# Nanobody design against an HTH arsR-type domain-containing protein

The target was an HTH arsR-type domain-containing protein from unclassified Candidatus Bathyarchaeota.

Target sequence, possibly one domain of the protein: MEETKERHQRYLRAMNNPVRRKILRELKGGSATIEDLKTRTDLDEKTLSWHLDILEWGYCVEKQMKDNRVYYLLTKEGSVIDYIDK

Starting nanobody, numbered sequentially along the chain: EVQLVESGGGLVEAGGSLRLSCVASGLTLDDIFMAWFRQVPGQEREFVSHIFFGLPSSYYADSVKGRFTISRDNAKNAMYLQMNELKPDDTAVYYCAAIDDNTDNTDLDDGIKFWGQGTQVTVSS

The predicted pose of the binder on its target:
């Protein structure tokens, strides 16, 4: 399978934002709902939804449905935030 | 030159339906957020819904959830808002907006790059 230049460019665009990097850091401890992230980031829900969609598009987070609630969790790609922001 | 053109507004009785359209020119929608906002004269502009063209993802303000559906047609470079079960409180000018993701936005409104001219929706009782 060709790891496309496009996939890498999406990842870089998703990571190239301090607000999105803050969201990724808050997910290091495990999956979180949007309500959890609102409290931890002080962002409103419409703004969080906006950034989370970009992070998902960039392969940095994924959604998990559990008990009729959506949880966000880091992907392998998203978990490298520790190495970028040290 | 980027242009966003709304259409589909009009007068409708309460309980009725309308479908708004926003057609973009000068802008490729593949990996961009677009949104609907509305404004009643003398009030602040209210967020209605957004859609990300990079994924089948959408988000709605609580005041319209379950009644409004945002959608897209990539072939027509267009976004739509299906408005059902309309109420007099839905009366407003509805605006299409395109959002720029290249800034450090802590508020979605700060990322809006382009606005349409607006289309009037009037819901009579």
């Amino acid at each position: 399978m060709e790891e496309t230049k496009e996939r890498h460019q999406r990842y870089l665009r998703a990571m190239n934002n301090p607000v999105r990097r803050k969201i990724l850091r808050e997910l290091k401890g495990g999956s979180a709902t949007i309500e959890d992230l609102k409290t931890r980031t002080d962002l409103d829900e419409k703004t969080l939804s906006w950034h989370l969609d970009i992070l998902e598009w960039g392969y940095c987070v994924e959604k998990q449905m559990k008990d009729n609630r959506v949880y966000y969790l880091l992907t392998k790609e998203g978990s490298v935030i520790d190495y970028i922001d040290k | 030159e980027v242009q966003l053109v709304e259409s589909g507004g009009g007068l409708v009785e309460a309980g009725g339906s309308l479908r708004l359209s926003c057609v973009a020119s000068g802008l490729t929608l593949d990996d961009i957020f677009m949104a609907w906002f509305r404004q009643v004269p003398g009030q602040e502009r209210e967020f209605v819904s957004h859609i990300f063209f990079g994924l089948p993802s959408s988000y709605y303000a609580d005041s319209v959830k379950g009644r409004f559906t945002i959608s897209r047609d990539n072939a027509k470079n267009a976004m739509y808002l299906q408005m059902n079960e309309l109420k007099p409180d839905d009366t407003a000018v509805y605006y299409c907006a395109a959002i720029d993701d290249n800034t450090d936005n802590t508020d979605l409104d700060d990322g809006i790059k382009f606005w349409g001219q607006g289309t009037q929706v009037t819901v009579s009782s």

All structures and outcomes here are computer predictions, and none was measured.

## Round 1: N105V

In the binder's CDR3, Asn105 lay against the target's Trp50 and made a backbone hydrogen bond to His51. With valine there, the design ranked better and became the template, the design on which further edits were made.

Val105 kept the Trp50 contact, while its backbone bonded to the target's Asn17. The neighbouring binder residue Thr106 took over the His51 bond and moved from Leu43 to Val19. The binder's Leu108 lost contact with Lys46, and its Asp107 no longer sat near the target's like-charged Asp44. A nonpolar group beside the tryptophan and relief of that repulsion may both have helped.

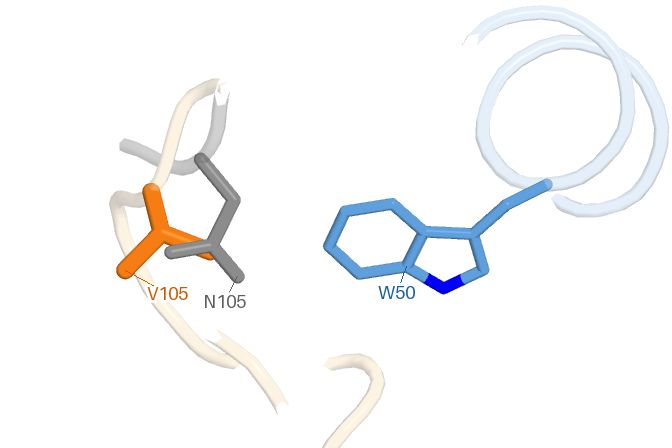
N105V beside Trp50, with the old side chain in gray, the new one in orange and target residues in blue. In every panel, a dashed line is a polar contact in that particular model; only those that persist from model to model count as bonds in the text.

## Round 2: L108W

Leu108, also in the binder's CDR3, touched the target's Thr47 and Trp50, and its backbone hydrogen-bonded to Thr47. Tryptophan in its place ranked far worse, so the template stayed.

The new ring reached Lys46 as well as Thr47 and Trp50, but the backbone bond disappeared, as did the contact between the binder's His50 and the target's Ser49. A large, rigid side chain probably kept the loop from settling against this helix.

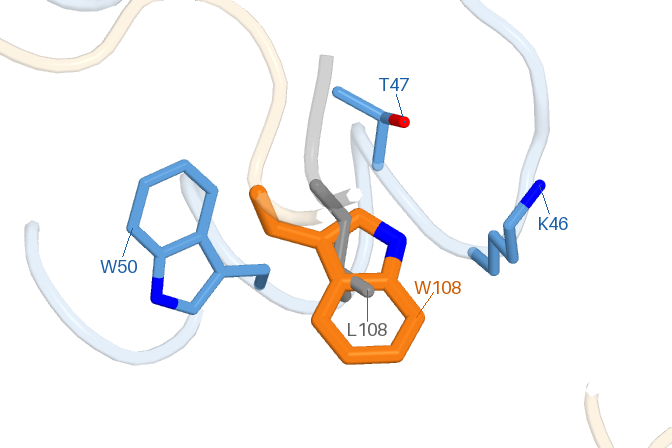
L108W with target residues Lys46, Thr47 and Trp50.

## Round 3: S57W

The binder's Ser57, in CDR2, formed a hydrogen bond with the target's Asp53. The tryptophan variant ranked far worse and was dropped.

Its ring rested against the target's Asp53 and Glu56 without making that bond. A small hydroxyl is a good partner for a carboxylate, and swapping it for a mostly nonpolar ring likely left the acid partly covered and poorly satisfied.

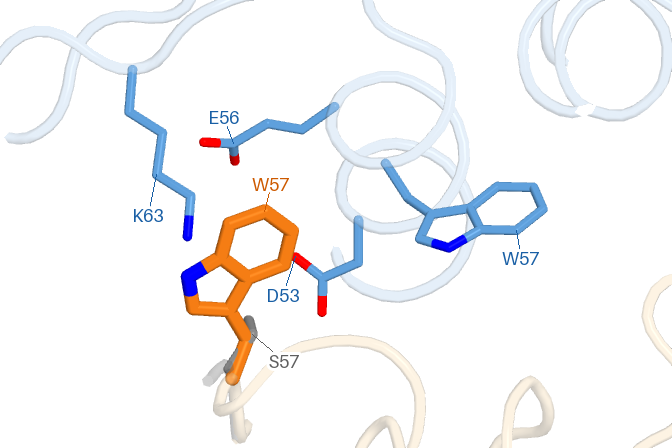
S57W with target residues Asp53, Glu56, Trp57 and Lys63.

## Round 4: L55V and Y59I

Both edits fell in the binder's CDR2, where Leu55 contacted the target's Glu56 and Trp57, and Tyr59 lay across Glu45, Lys46 and Ser49. The pair ranked far worse than the template and was not kept.

The variant could not be placed reliably on the target. Both replacements are shorter and branch close to the backbone, so they may have failed to cover the same surface, though neither could be blamed individually.

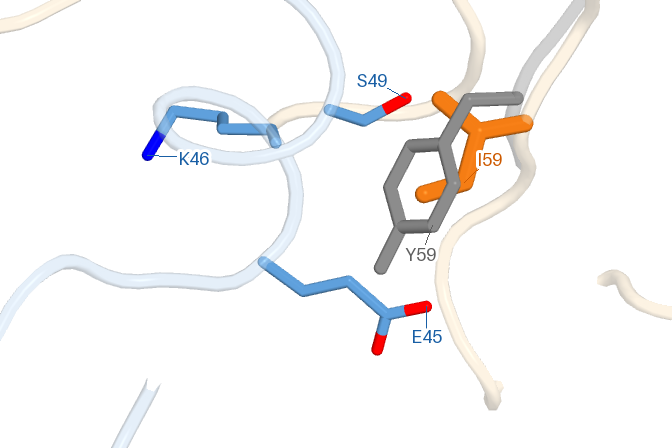
Y59I with target residues Glu45, Lys46 and Ser49.

## Round 5: G54Y

Gly54 in the binder's CDR2 only grazed the target's Trp57. Putting tyrosine there gave a design that ranked far worse, leaving the template unchanged.

Tyr54 did lie against Trp57, but the binder's Asp31 lost its own contact with that ring. In CDR3, Thr106 gave up Val19 and the His51 bond and returned to Leu43. The binder's His50 gained the target's Trp50, and Asp101 gained a backbone bond to Arg20. These mixed changes did not clearly explain the drop, although the bulky ring may have shifted how the binder sat.

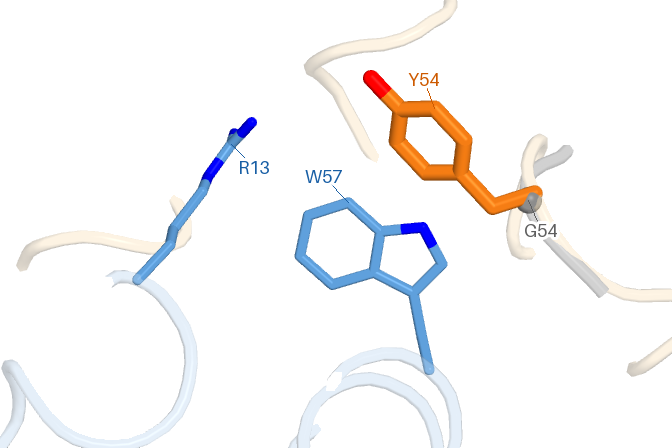
G54Y with target residues Arg13 and Trp57.

## Round 6: I99L and G111A

In the binder's CDR3, Ile99 leaned on the target's Trp50, while Gly111 had no consistent contact. Together the edits ranked better, and this design became the template.

Leu99 and Ala111 both touched Trp50, though the binder's Asp101 lost contact with Ile54. Surrounding the tryptophan with a little more hydrocarbon plausibly helped, and alanine may also have steadied the loop. The share of each edit remained unknown.

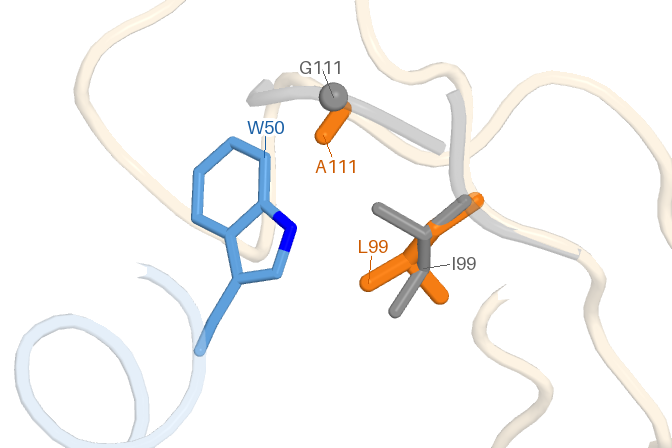
I99L and G111A around the target's Trp50.

## Round 7: D31N, H50L and L99E

The binder's Asp31, in CDR1, touched the target's Trp57. Its His50 in CDR2 touched Ser49, and its Leu99 touched Trp50. This combination ranked far worse and was discarded.

Asn31 kept its contact with the target's Trp57 and added a hydrogen bond to it. However, Leu50 only brushed Lys46 and Trp50, Glu99 hardly reached Trp50, and the binder's Leu108 lost its packing against Thr47. Looser contact around the target's Trp50, with a charge now beside the ring, was a plausible cause.

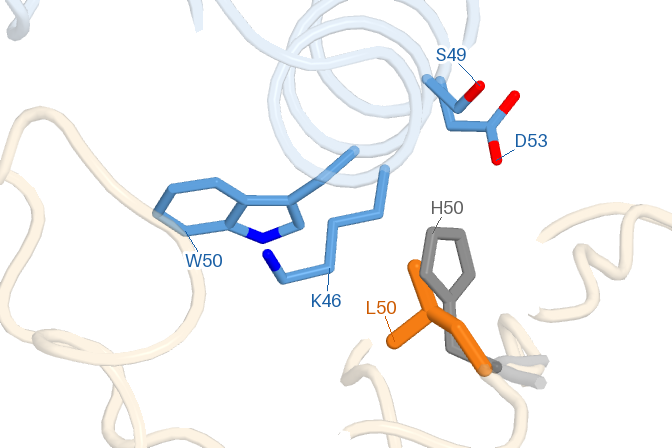
H50L with target residues Lys46, Ser49, Trp50 and Asp53.

## Round 8: L55G, D107G and A111F

On the binder, Leu55 met the target's Glu56 and Trp57, Asp107 skimmed Thr47 and Trp50, and Ala111 sat against Trp50. The variant ranked far worse, and the template was retained.

No dependable binding arrangement emerged. The glycines removed side chains and may have loosened CDR2 and CDR3, while phenylalanine may have been too large for the space alanine filled. Any of these could have been responsible.

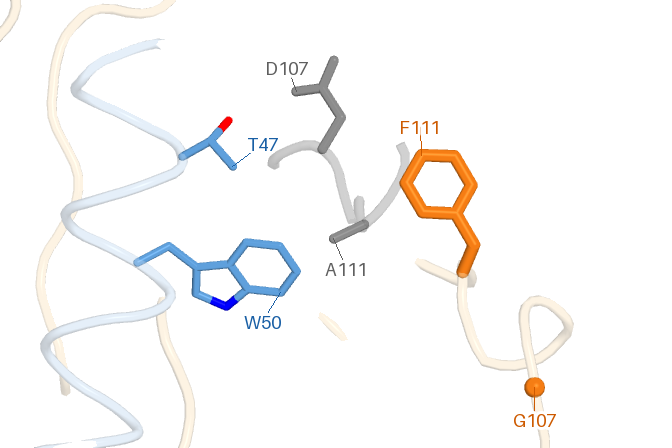
A111F and D107G laid onto the earlier design's pose, with target residues Thr47 and Trp50.

## Round 9: F33R, S57P and D100N

Phe33 in the binder's CDR1 contacted the target's Trp50, Asp53 and Ile54. The binder's Ser57 hydrogen-bonded to Asp53, and its Asp100 lightly touched Trp50. With all three replaced, the design ranked far worse and was set aside.

Its position on the target was uncertain. Proline cannot supply serine's hydrogen bond, and arginine brought a charge to a largely nonpolar patch, but these possible costs could not be separated.

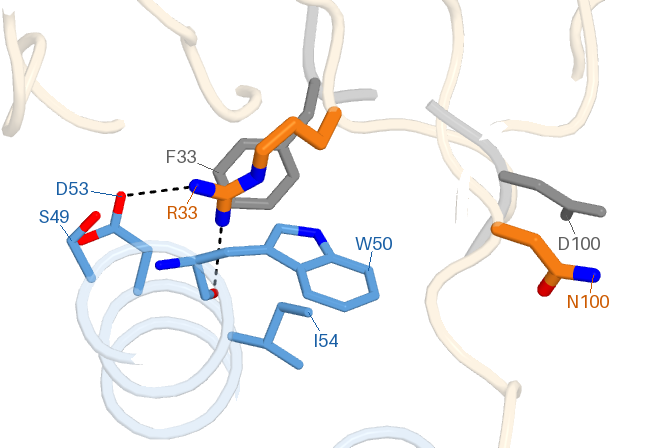
F33R and D100N with target residues Ser49, Trp50, Asp53 and Ile54.

## Round 10: D30S, F33A and G54P

The binder's Asp30 made no lasting contact, Phe33 lay against the target's Trp50, Asp53 and Ile54, and Gly54 just reached Trp57. The resulting design ranked better and took over as the template.

Ser30 stayed clear of the target, Ala33 only brushed Trp50, and Pro54 rested on Trp57, which the binder's Asp31 no longer touched. The binder's His50 gained packing against Lys46 and Trp50, and its Phe52 reached Ile54. Removing the phenyl ring may have let CDR2 move into the space, while proline offered a compact, rigid surface to the target's Trp57. No edit was tested alone.

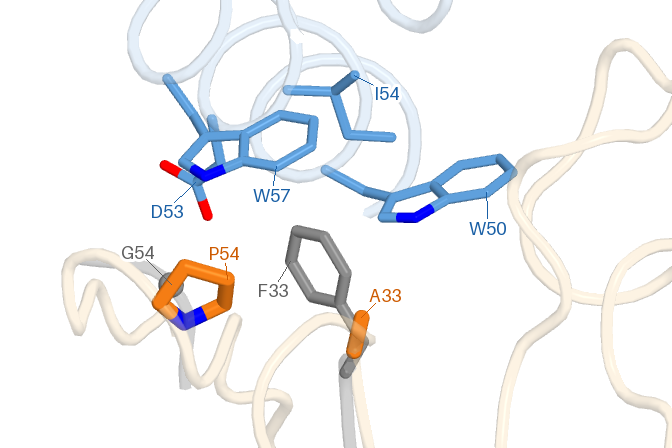
F33A and G54P with target residues Trp50, Asp53, Ile54 and Trp57.

## Round 11: S57Y, D101H and L108V

The binder's Ser57 bonded to the target's Asp53. Asp101 formed a salt bridge with Arg13 and a backbone bond to Arg20, and touched Trp50 and Ile54. Leu108 contacted Lys46, Thr47 and Trp50, with a backbone bond to Thr47. Changing all three ranked far worse, so the template stood.

The prediction did not settle on a trustworthy complex. Tyrosine added bulk beside Asp53, histidine removed the charge that paired with Arg13, and valine had less reach than leucine. Each was a possible cause.

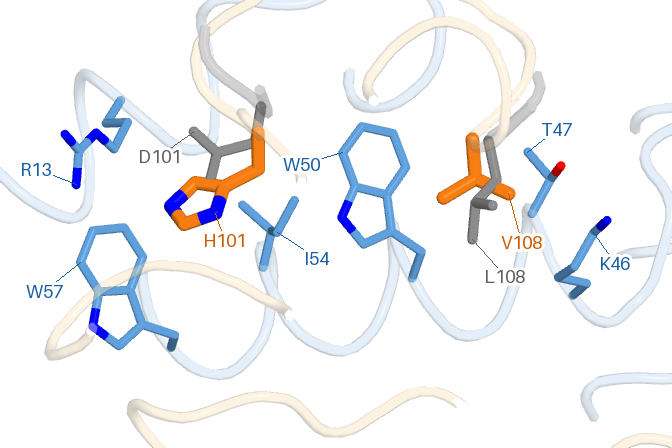
D101H and L108V with target residues Arg13, Lys46, Thr47, Trp50, Ile54 and Trp57.

## Round 12: D31K, A33V and T106N

The binder's Asp31 held the target's Arg13 through a salt bridge and a backbone hydrogen bond. Ala33 grazed Trp50, and Thr106 touched Val19 while its backbone bonded to His51. This set ranked far worse and was not carried forward.

Val33 made fuller contact with Trp50, and Asn106 preserved threonine's interactions. Lys31, however, scarcely touched Arg13, and the binder's Asp101 lost its Arg20 bond and Ile54 contact. Turning an attraction to Arg13 into a repulsion seemed the likeliest cost, though it was not isolated.

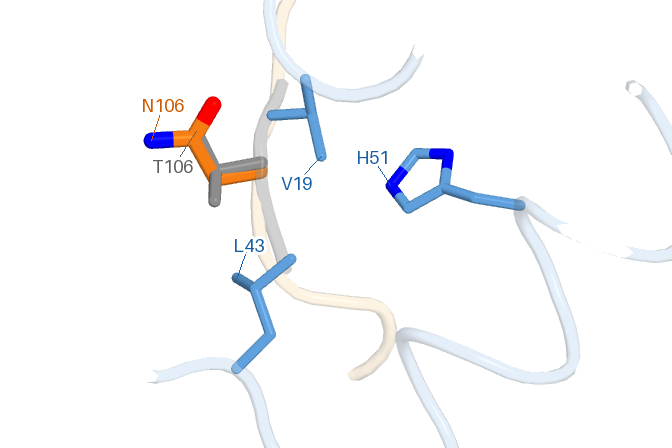
T106N with target residues Val19, Leu43 and His51.

## Round 13: S57L

Leucine alone replaced the binder's Ser57, the hydrogen-bond partner of the target's Asp53. The design ranked far worse than the template, which remained in place.

Leu57 touched Asp53 but had no polar group to offer it. The binder's Leu55 also lost Asp53, and its His50 lost packing against Lys46. As with tryptophan, a larger side chain without serine's bond appeared to unsettle CDR2.

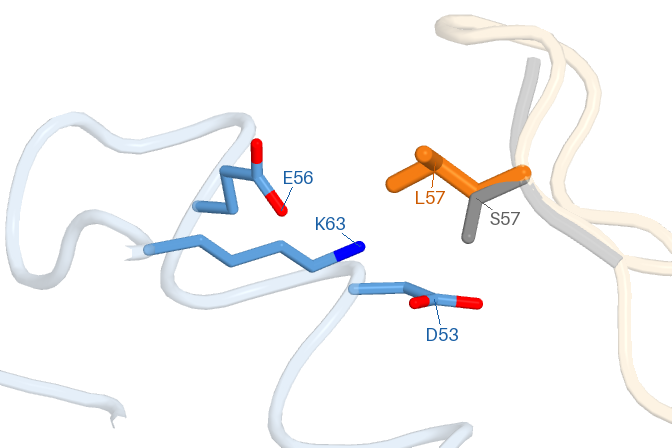
S57L with target residues Asp53, Glu56 and Lys63.

## Round 14: Y59F, T106S and L108M

The binder's Tyr59 covered the target's Glu45, Lys46 and Ser49. Thr106 touched Val19 and Leu108 touched Lys46, Thr47 and Trp50, with their backbones bonding to His51 and Thr47 respectively. The variant ranked about level with the template and did not replace it.

Phe59 and Met108 reproduced the earlier contacts. Ser106 kept the His51 bond but lost Val19, and the binder's His50 lost a hydrogen bond to Ser49. This suggested that the ring at position 59 mattered more than its hydroxyl, and that a flexible nonpolar chain could stand in for Leu108.

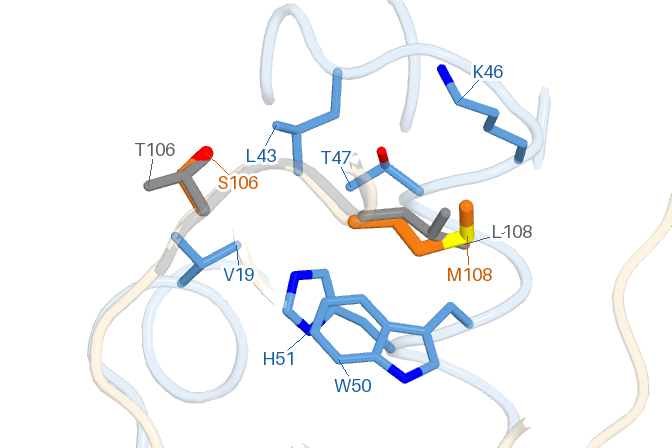
L108M and T106S with target residues Val19, Leu43, Lys46, Thr47, Trp50 and His51.

## Round 15: Y59D

Aspartate was substituted for the binder's Tyr59, whose ring spanned the target's Glu45, Lys46 and Ser49. On its own this edit ranked far worse, and it was dropped.

No convincing placement of the binder was found. Aspartate might have paired with Lys46, but it lacks a broad surface and would also bring a negative charge near Glu45. Loss of the ring probably mattered, given that the phenylalanine variant had held up.

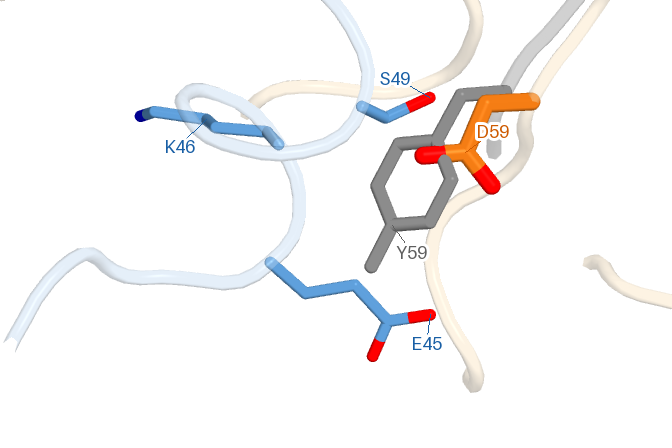
Y59D with target residues Glu45, Lys46 and Ser49.

## Round 16: Y59S, N102F and L108D

Here the binder's Tyr59 lay on the target's Glu45, Lys46 and Ser49, and Asn102 was in marginal contact with Arg13. Leu108 sat against Lys46, Thr47 and Trp50 and bonded to Thr47 through its backbone. The three edits together ranked far worse and were not adopted.

The modelled complex was too uncertain to show new contacts. Serine and aspartate both put small polar groups where larger side chains had covered the target, which was a likely cost. The effect of Phe102 could not be judged.

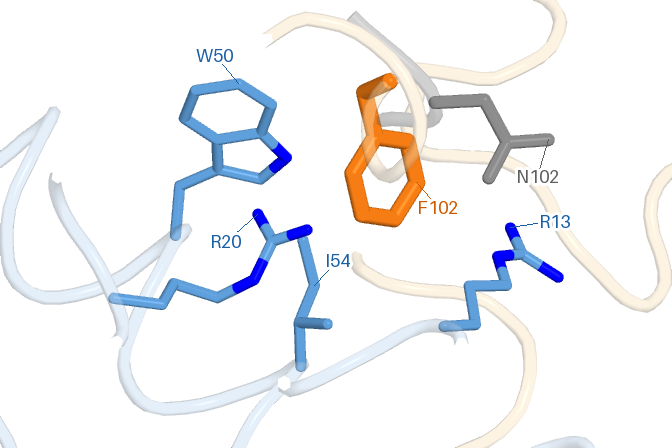
N102F laid onto the earlier design's pose, with target residues Arg13, Arg20, Trp50 and Ile54.

## Round 17: S57Y

Tyrosine, this time without other edits, replaced the binder's Ser57 and its hydrogen bond to the target's Asp53. It ranked far worse, and the template was kept.

The binder could not be positioned with confidence. Tyrosine has a hydroxyl, but at the far end of a ring, where it presumably could not take serine's place. This edit alone could have accounted for the outcome of round 11.

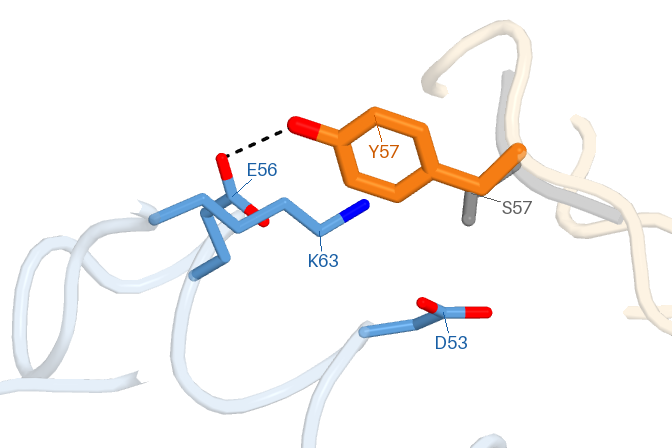
S57Y with target residues Asp53, Glu56 and Lys63.

## The final design

The best design came from round 10 and carried D30S, F33A, G54P, I99L, N105V and G111A. It ranked far better than the starting nanobody, and its interface was predicted with confidence.

Final sequence: EVQLVESGGGLVEAGGSLRLSCVASGLTLSDIAMAWFRQVPGQEREFVSHIFFPLPSSYYADSVKGRFTISRDNAKNAMYLQMNELKPDDTAVYYCAALDDNTDVTDLDDAIKFWGQGTQVTVSS

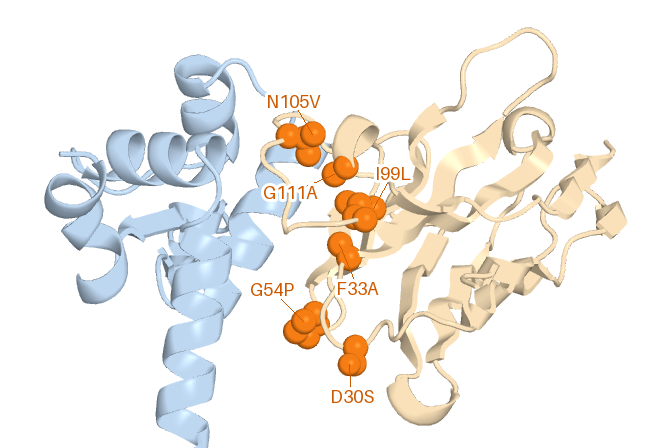
The whole final complex, with the target in pale blue, the binder in pale orange and side chains that differ from the start as orange spheres.

## What this target wants from a binder

The predictions favored modest nonpolar side chains around the target's Trp50, supplied by the binder's Leu99, Leu108 and Ala111, with His50 and Asp101 also in contact. Methionine appeared acceptable at position 108, whereas tryptophan ranked far worse. Valine was preferred to asparagine at 105, in a CDR3 stretch whose backbone bonded to the target's Asn17, His51 and Thr47.

In CDR2, the predictions favored a small hydrogen-bond donor at position 57, facing the target's Asp53, and an aromatic ring at 59, over Glu45, Lys46 and Ser49. The binder's Phe52, Pro54 and Leu55 covered the target's Trp57. Proline at 54 and alanine at 33 were favored as part of a combined change.

Acidic binder residues met the target's positive charges in the modelled complex: Asp31 and Asp101 paired with Arg13, and Asp109 with Lys46. Designs that removed an Arg13 salt bridge ranked far worse, though always with other edits present. The clearest things to avoid, each seen as a single edit, were larger side chains at binder position 57, aspartate in place of the ring at 59, and bulky aromatics at 54 or 108.